# Fitting a minibinder to a DUF4440 domain-containing protein

The site on this alphaproteobacterial DUF4440 domain-containing protein posed a mixed chemical problem. Aromatic and aliphatic side chains lay close to amides, hydroxyls and charges, so a binder had to cover greasy surface without leaving polar groups stranded. All structures and outcomes here came from computation, and none was checked by experiment.

Target sequence: MRAYQIVPIIVIALALPASAQQSDRSLRHQIESVVSSYAENFNKQNASGIAGLYTKDGVLVSPAGPEKSVEQYYQNAFKTGFNHQDIALEDVSSLGPDAAISMGEVRISGRSQNGSVLEANGRWTAVEVREGGAWKIRLLTAFPTGQAPTAVPSSGAPK

Starting 80-residue minibinder: DIVVKIDEIEGGAILDVANEDADPDDDENSMRFRVEKILEDDKLRYALYNATHGGFYANVAIEEFDTLDEAVEYAKKIFA

Predicted complex (target, then binder):
């Protein structure tokens, strides 16, 4: 006569090993340094300094598509009166020892020559790679968020 | 000398700004602006946007003017 035995189910929560968590924090810190340098160069209106954070073949993608020149892209923004970026790094993920992806938010602000306030909000995604021992941007895609500005409504405006 | 090509469109205008002697194939030495007509308190206004690179900056009005000519002169000043 076999005794009926209830075997308890043990649920083991697996935590990431300490070395993996340390590596993720180290990567995050290194990418935060790139993000901080990007904002610092923007806030100094140093367009060539921003371009220098990209790899030789690095690309900035705006809603208009791939930009021919990162430096020229930001020179045009500075001419308009944009002079400040606040960049938030939300997530960083390793793609290997020399590659990462990251994403976050950005607020761009400034003032026109006549004193009007300029402000835009957006989101971004990036691929970073190690180039010459430094983390650099291989690909950055950024796009605006929030409501698009409304021109004179075509449905409500007679011709 | 700075020249502006004005292309009037429904709802506003497109301004292409460049130096008179610029190579017409060198689009890195020019700027594009978009002007939108807006109606504020029954008064027609002209909002200027930087449309050179699209997206982020193209959605932010740089300045508003009472006339298209004022918007054109401001665009030339930015380009200079």
């Amino acid at each position: 006569m076999r005794a009926y035995q209830i075997v308890p189910i043990i649920v083991i929560a697996l935590a990431l090993p300490a070395s993996a968590q340390q590596s993720d924090r180290s990567l995050r810190h290194q990418i935060e340094s790139v993000v901080s340098s990007y904002a610092e160069n923007f806030n100094k209106q140093n367009a060539s300094g921003i371009a220098g954070l990209y790899t030789k073949d690095g690309v900035l993608v705006s809603p208009a598509g791939p930009e021919k020149s990162v430096e020229q892209y930001y020179q045009n923004a500075f001419k308009t009166g944009f002079n400040h970026q606040d960049i938030a790094l939300e997530d960083v993920s390793s793609l290997g020892p020399d590659a990462a992806i990251s994403m976050g938010e950005v607020r761009i602000s400034g003032r026109s020559q006549n004193g009007s306030v300029l402000e835009a909000n957006g989101r971004w995604t990036a691929v970073e790679v190690r180039e010459g021992g430094a983390w650099k941007i291989r690909l950055l895609t950024a796009f605006p968020t929030g409501q698009a500005p409304t021109a004179v409504p075509s449905s409500g405006a007679p011709k | 000398d700075i020249v502006v090509k004005i292309d009037e469109i429904e709802g506003g205008a497109i301004l292409d700004v460049a130096n008179e002697d610029a190579d017409p194939d060198d689009d890195e030495n020019s700027m594009r602006f978009r002007v939108e007509k807006i109606l504020e308190d029954d008064k027609l206004r002209y909002a200027l946007y930087n449309a050179t690179h699209g997206g982020f900056y193209a959605n932010v009005a740089i300045e508003e003017f009472d006339t298209l000519d004022e918007a054109v002169e401001y665009a030339k000043k930015i380009f200079a």

In the starting model, a binder loop carrying H53, F56, Y57 and V60 lay against the target's helical residues Y73, N76 and A77 and the neighbouring strands. The binder's E63 and Y74 reached the target's S112–S116 turn, while its helix ended beside the target's K79. Each mutation below was made in the binder, and each mutant was compared with the parent sequence, meaning the best design up to that point.

## E36→L + T52→L

E36, on a strand, had no steady target contact, and loop residue T52 only grazed the target's N76. The model placed this mutant below the parent sequence. L36 packed against the target's P149 and A151 and L52 against its A64, but the binder's H53 stopped packing on N76. The added hydrophobic contacts may not have repaid that disturbance.

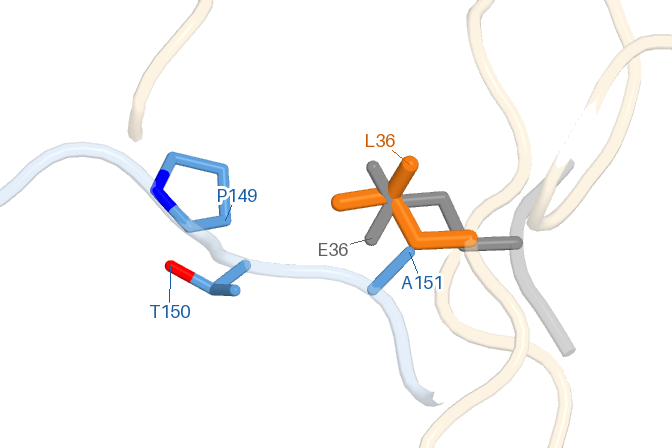
E36→L near target residues P149, T150 and A151, with the old side chain in gray, the new one in orange and the target in blue. Only one of the repeated predictions is pictured each time, with dashes for its possible hydrogen bonds; the discussion ignores those that don't recur across predictions.

## F79→L + A80→L

At the binder's C-terminus, F79 made a backbone hydrogen bond to the target's K79, which A80 merely brushed. The predicted result was little or no change. Neither leucine engaged the target firmly. The binder's E28 and M31 picked up contacts with K79, while its D27 lost a salt bridge to the target's K68 and its N50 a hydrogen bond to the target's T80. Gains and losses seemingly cancelled.

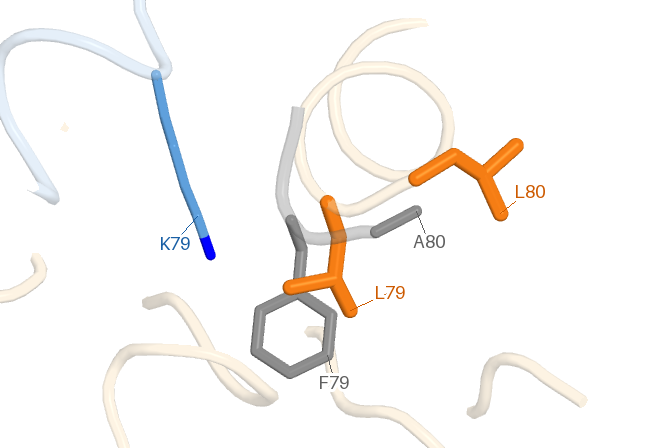
F79→L + A80→L beside the target's K79.

## E63→K + I78→V

Strand residue E63 hydrogen-bonded to the target's S112 and S116 and packed on N114, while helix residue I78 rested on the target's K79. Predicted binding was far worse than that of the parent sequence, and the model found no reliable pose. Lysine cannot accept hydrogen bonds from serines as a carboxylate can, and valine offers less packing surface, so either mutation could have contributed.

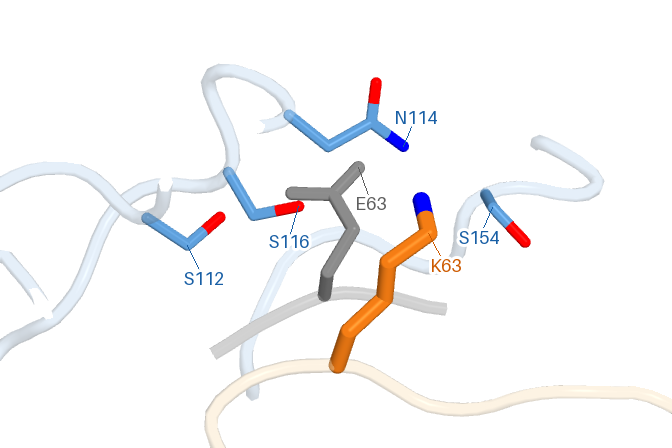
E63→K with the target's S112, N114 and S116.

## A61→L

The binder was next modified at loop residue A61, which lightly touched the target's L118, and its computed affinity fell. Leucine made only glancing contact with the target's L118 and A151, although the binder's N59 gained packing on the target's A148. These contacts did not explain the loss.

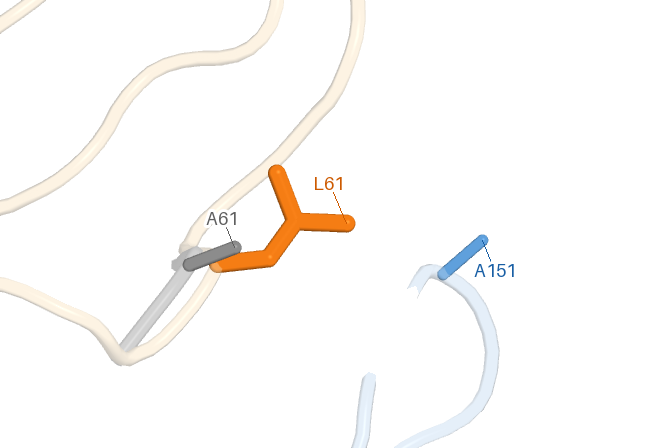
A61→L near the target's A151.

## H53→F + N59→L

H53 hydrogen-bonded to the target's S62, E67 and N76 and packed on E67, Y73 and N76. N59, in the same loop, skimmed the target's P144. With both replaced, binding dropped in the model. F53 packed on the target's Q72, Y73 and N76 without hydrogen bonds, and L59 on its P63 and P144. Despite some new contacts elsewhere, the binder's F56 lost the target's V106 and A142. Trading polar bonds for hydrophobic bulk may have unsettled the loop.

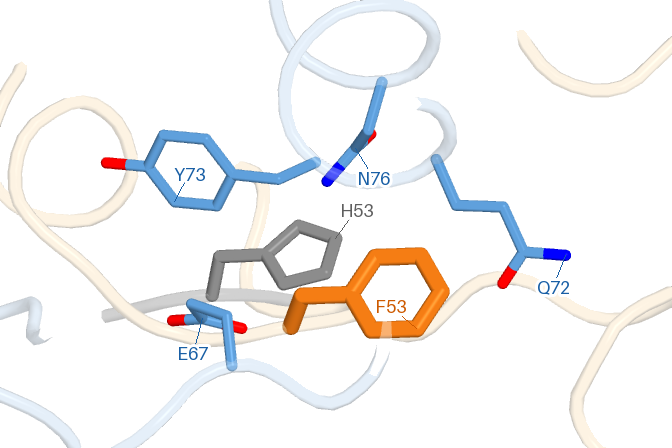
H53→F among the target's E67, Q72, Y73 and N76.

## H53→N

This mutant changed only the histidine, with its hydrogen bonds and its packing on the target's Y73. It ranked below the parent sequence in the prediction. The smaller asparagine hardly reached the target's S62, A64 and E67. Taken with the phenylalanine mutant, this suggested that the position needed both a ring's bulk and polar atoms, which histidine combines.

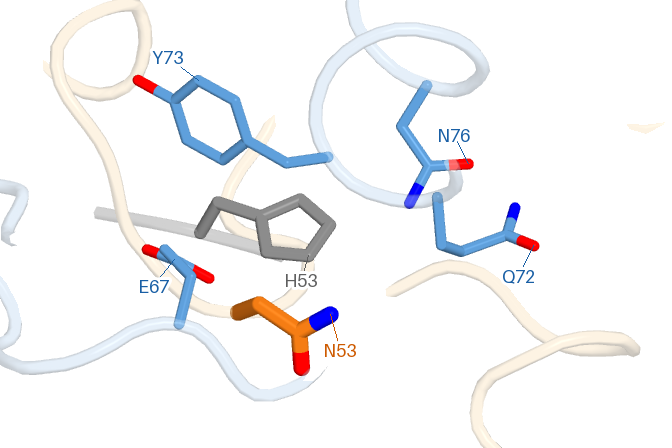
H53→N with the target's E67, Q72, Y73 and N76.

## I78→R

I78 lay on the binder's helix, packed against the target's K79. The prediction for arginine was a large loss, with no dependable pose. A positive charge beside lysine could be repulsive, and removing a branched hydrophobic side chain might also have loosened the binder's own packing.

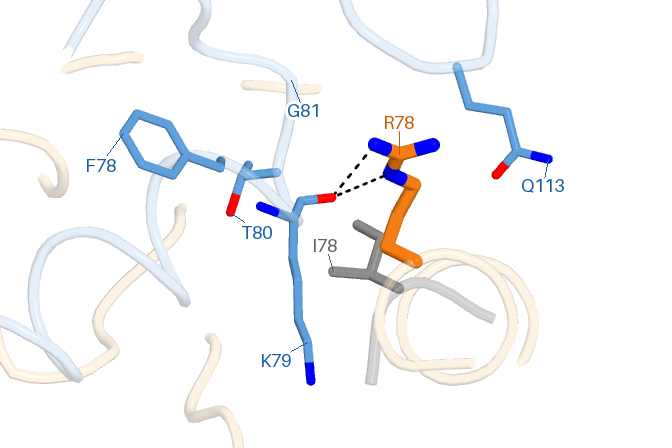
I78→R near the target's K79, T80 and Q113.

## I62→E + K77→L

Strand residue I62 packed on the target's T80, and helix residue K77 both packed on and hydrogen-bonded to the target's Q113. Modelled binding was far weaker, and no convincing complex emerged. The pair put a charge in a packing position and removed a hydrogen-bond donor, two plausible costs that could not be separated.

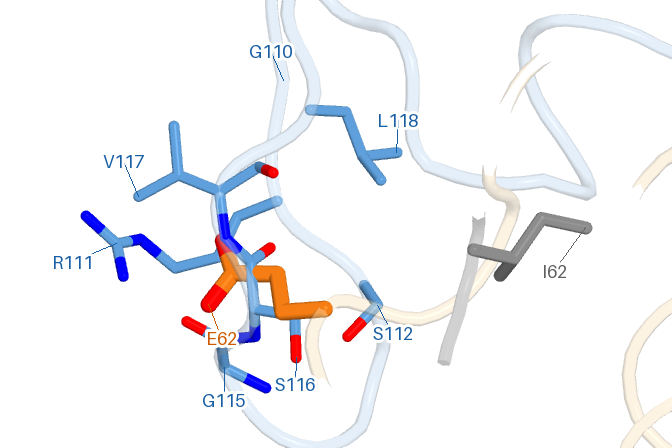
I62→E, with the mutant laid onto the earlier design's pose, near the target's S112, S116 and L118.

## L39→S

L39 sat on a binder strand with no lasting target contact. With serine in its place, predicted affinity held about steady. Serine made no steady contact either, consistent with a position outside the interface.

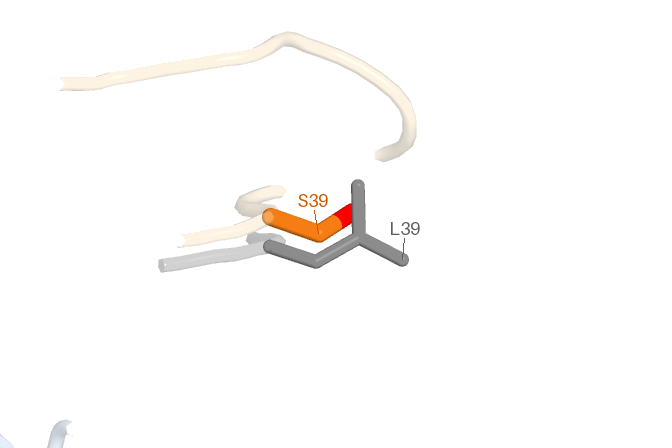
L39→S, with no target residue close enough to be drawn.

## I38→V + N50→D

Both residues lay on strands, I38 without steady target contact and N50 hydrogen-bonded to the target's T80. Binding dropped, according to the model. V38 gained packing on the target's A151, but D50 scarcely touched T80, and the binder's H53 lost its packing on the target's N76. Aspartate lacks the amide's hydrogen-bond donor, which may have mattered, though it was not tested alone.

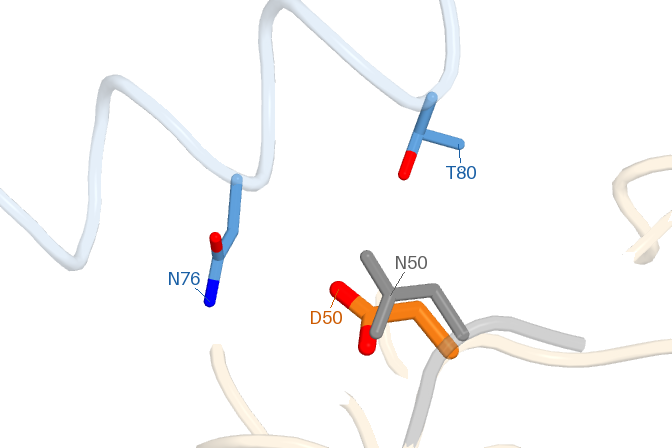
N50→D beside the target's N76 and T80.

## N59→L

N59, at the edge of the target's P144, was now mutated by itself. The calculation put the mutant below the parent sequence. Leucine packed on P144, and the binder's I78 gained contact with the target's Q113, so the contacts offered no explanation. This mutation could also have contributed to the earlier loss with H53→F.

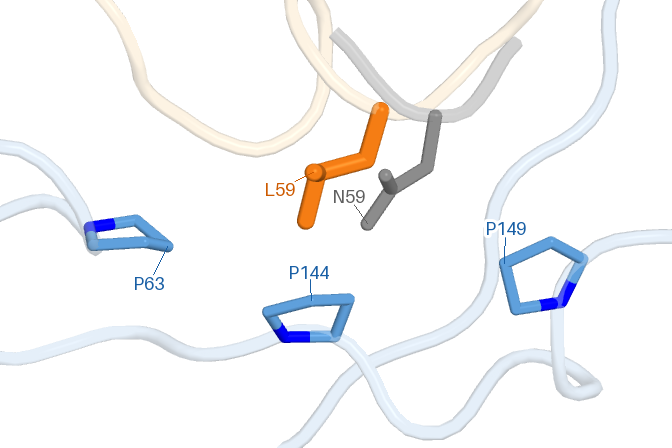
N59→L near the target's P63, P144 and P149.

## F56→W + E63→R

F56 was enclosed by the target's V106, I108, N121, G122, A142, F143 and P144, while E63 held the target's S112 and S116. The computed outcome was a severe loss, without a trustworthy pose. Tryptophan may have overfilled the pocket, but arginine also removed the carboxylate facing the serines, so neither could be blamed alone.

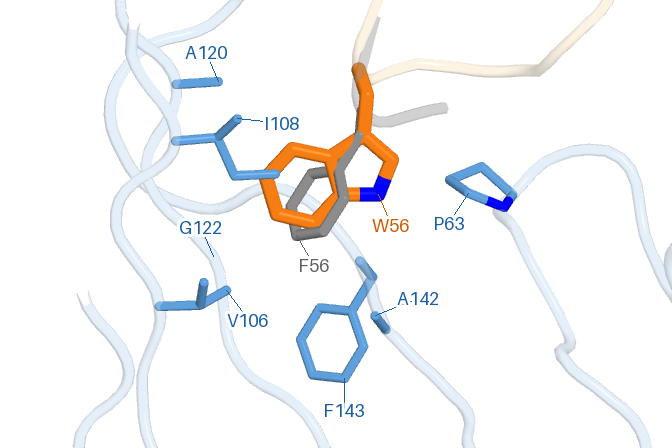
F56→W among the target's V106, I108, G122, A142 and F143.

## Y57→W

Loop residue Y57 packed on the target's Y73, A77, F82 and I108. Predicted binding was better than that of the parent sequence. Tryptophan kept all four contacts and added the target's Y74. The binder's F56 also gained a backbone hydrogen bond to the target's Y73, and its T52 packed on the target's N76. The larger indole probably filled this aromatic hollow more completely. The mutation was carried forward.

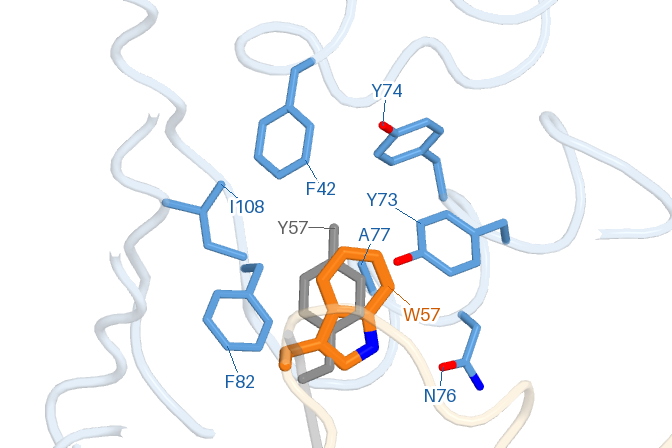
Y57→W among the target's Y73, Y74, A77, F82 and I108.

## V60→L

In the W57 background, loop residue V60 rested on the target's F82, L118 and A120. Replacing it left modelled affinity essentially unchanged. Leucine kept F82 and L118 but lost A120. The binder's I62 gained the target's L118, while W57 lost the target's Y74. The patch appeared to accept either aliphatic side chain, and valine stayed.

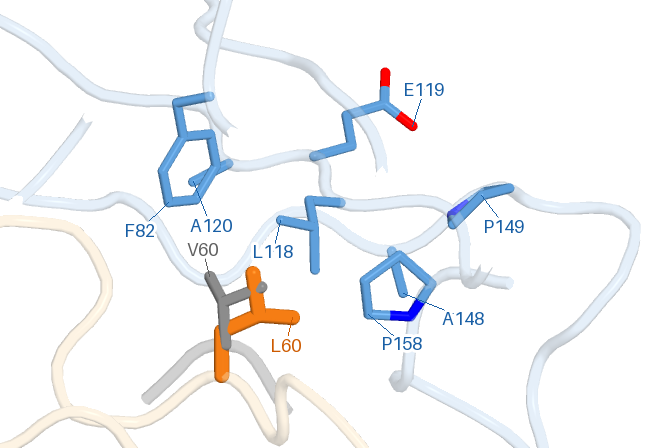
V60→L beside the target's F82, L118 and A120.

## A61→L + F79→V

In the parent sequence, A61 brushed the target's L118 and P149–A151, and F79 now only grazed the target's K79. With this pair, predicted binding rose. L61 remained marginal, but V79 made a backbone hydrogen bond to K79. The binder's D27 and E28 gained contacts with the target's Q72, Q75 and N76, although its K77 stopped packing on the target's Q113.

The smaller residue at 79 may have let the helix end settle closer. A61→L alone had been unfavorable, but in a different background, so the credit could not be assigned. Both mutations were kept.

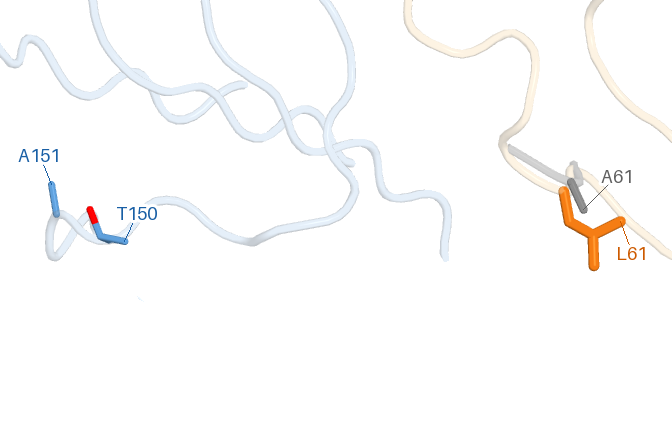
A61→L near the target's T150 and A151.

## N50→D + E63→G

N50 by now hydrogen-bonded to the target's N76 and T80, and E63 still bonded to its S112 and S116. The model ranked this mutant far below the parent sequence. The pose shifted, D50 kept only the T80 bond, and G63 barely met the target's N114. The recently gained contacts of the binder's D27 and E28 also disappeared. Weakening two polar anchors together probably let the binder slide.

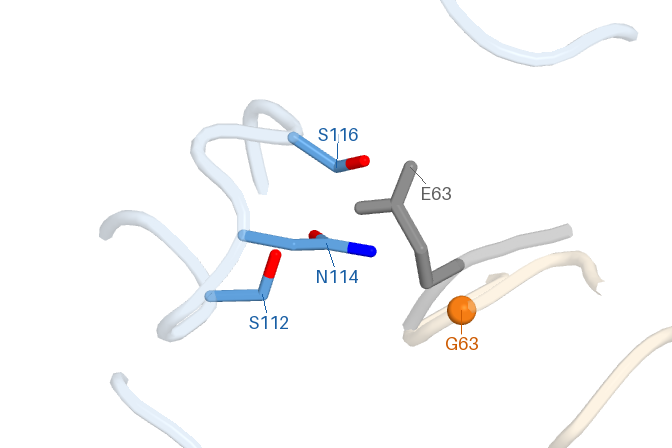
E63→G with the target's S112, N114 and S116.

## D27→S + E28→V

Loop residue D27 packed on the target's Q72 and made a backbone hydrogen bond to N76, but sat near the like-charged E67. E28 packed on the target's Q75 and K79, with a backbone bond to the latter. The predicted effect was a gain. Both backbone bonds survived, and V28 packed on Q72, Q75 and K79. Relief of charge repulsion and better packing along the target's helix were both plausible causes. The pair entered the parent sequence.

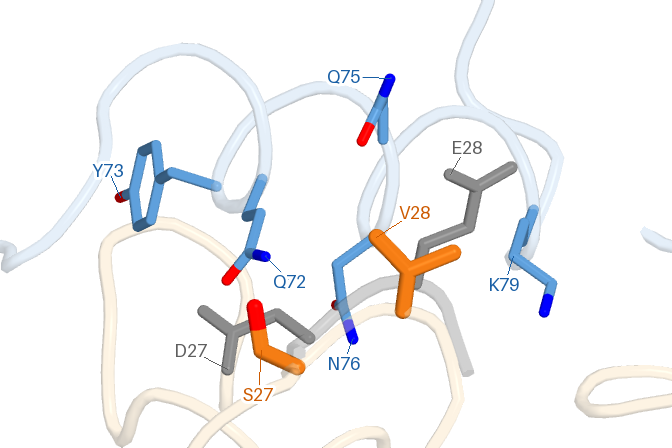
D27→S + E28→V along the target's Q72, Q75, N76 and K79.

## E63→Y + F65→E

E63 bonded to the target's S112 and S116, and its strand neighbour F65 lightly touched the target's N114. Expected binding was weaker than that of the parent sequence. Y63 packed on N114 without either serine bond, and E65 made no steady contact. The pose moved, and the binder's F56 lost its backbone bond to the target's Y73. Packing alone seemed a poor substitute for the carboxylate, although F65→E may have shared the cost.

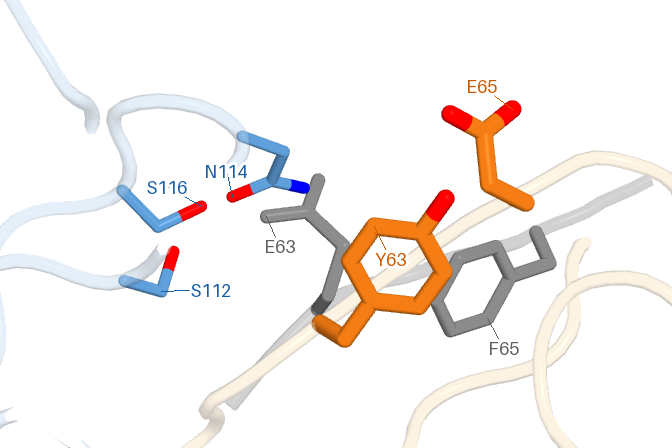
E63→Y + F65→E near the target's S112, N114 and S116.

## N50→Y + I78→N

N50 bridged the target's N76 and T80, and I78 packed on its K79. When both were changed, computed affinity fell steeply and no pose could be assigned with confidence. Tyrosine may have been too large for the amide's place, while asparagine removed hydrophobic bulk from the helix.

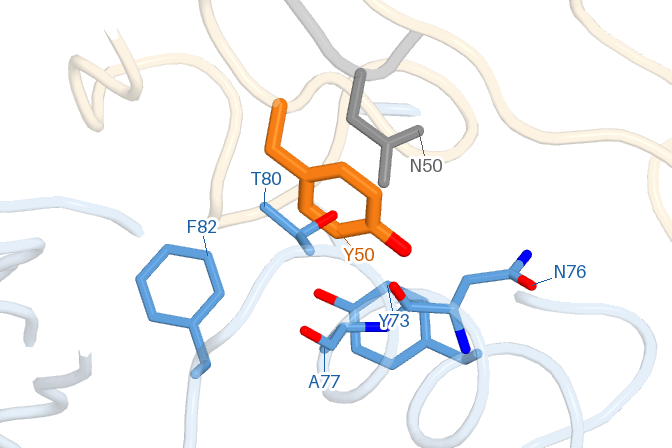
N50→Y near the target's Y73, N76 and T80.

## The final design

The best design carried D27→S + E28→V + Y57→W + A61→L + F79→V. Its predicted binding was far better than that of the start, with a confidently modelled interface.

Final sequence: DIVVKIDEIEGGAILDVANEDADPDDSVNSMRFRVEKILEDDKLRYALYNATHGGFWANVLIEEFDTLDEAVEYAKKIVA

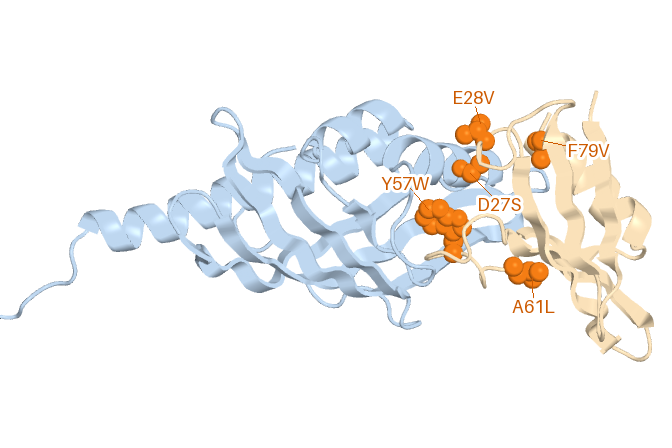
The whole final complex, with the target in pale blue, the binder in pale orange and the side chains that differ from the start as orange spheres.

## What this target wants from a binder

The predictions favored a hydrophobic centre held by specific polar contacts. At the centre were the binder's F56, in the pocket around the target's V106, I108 and F143, and W57, against the target's Y73, Y74 and F82. Tryptophan at 57 was the only improvement traced to a single mutation. Binder position 60 accepted valine or leucine.

Around that centre, the models favored the binder's H53 for its polar ring beside the target's E67 and Y73, N50 for its amide between the target's N76 and T80, and E63 for its carboxylate at the target's S112 and S116. Every mutant that replaced one of these fared worse, although only H53 was changed alone. The best design also kept I62 and I78 as hydrophobic supports against the target's T80 and K79, and Y74 on the target's Q113. Small, uncharged residues at binder positions 27 and 28 suited the target's helix.

The predictions argued against arginine at binder position 78 and, less directly, against an acid near the target's E67 or a charge at binder position 62. They also discouraged adding leucines around the rim merely to gain contacts, which often came with weaker modelled binding.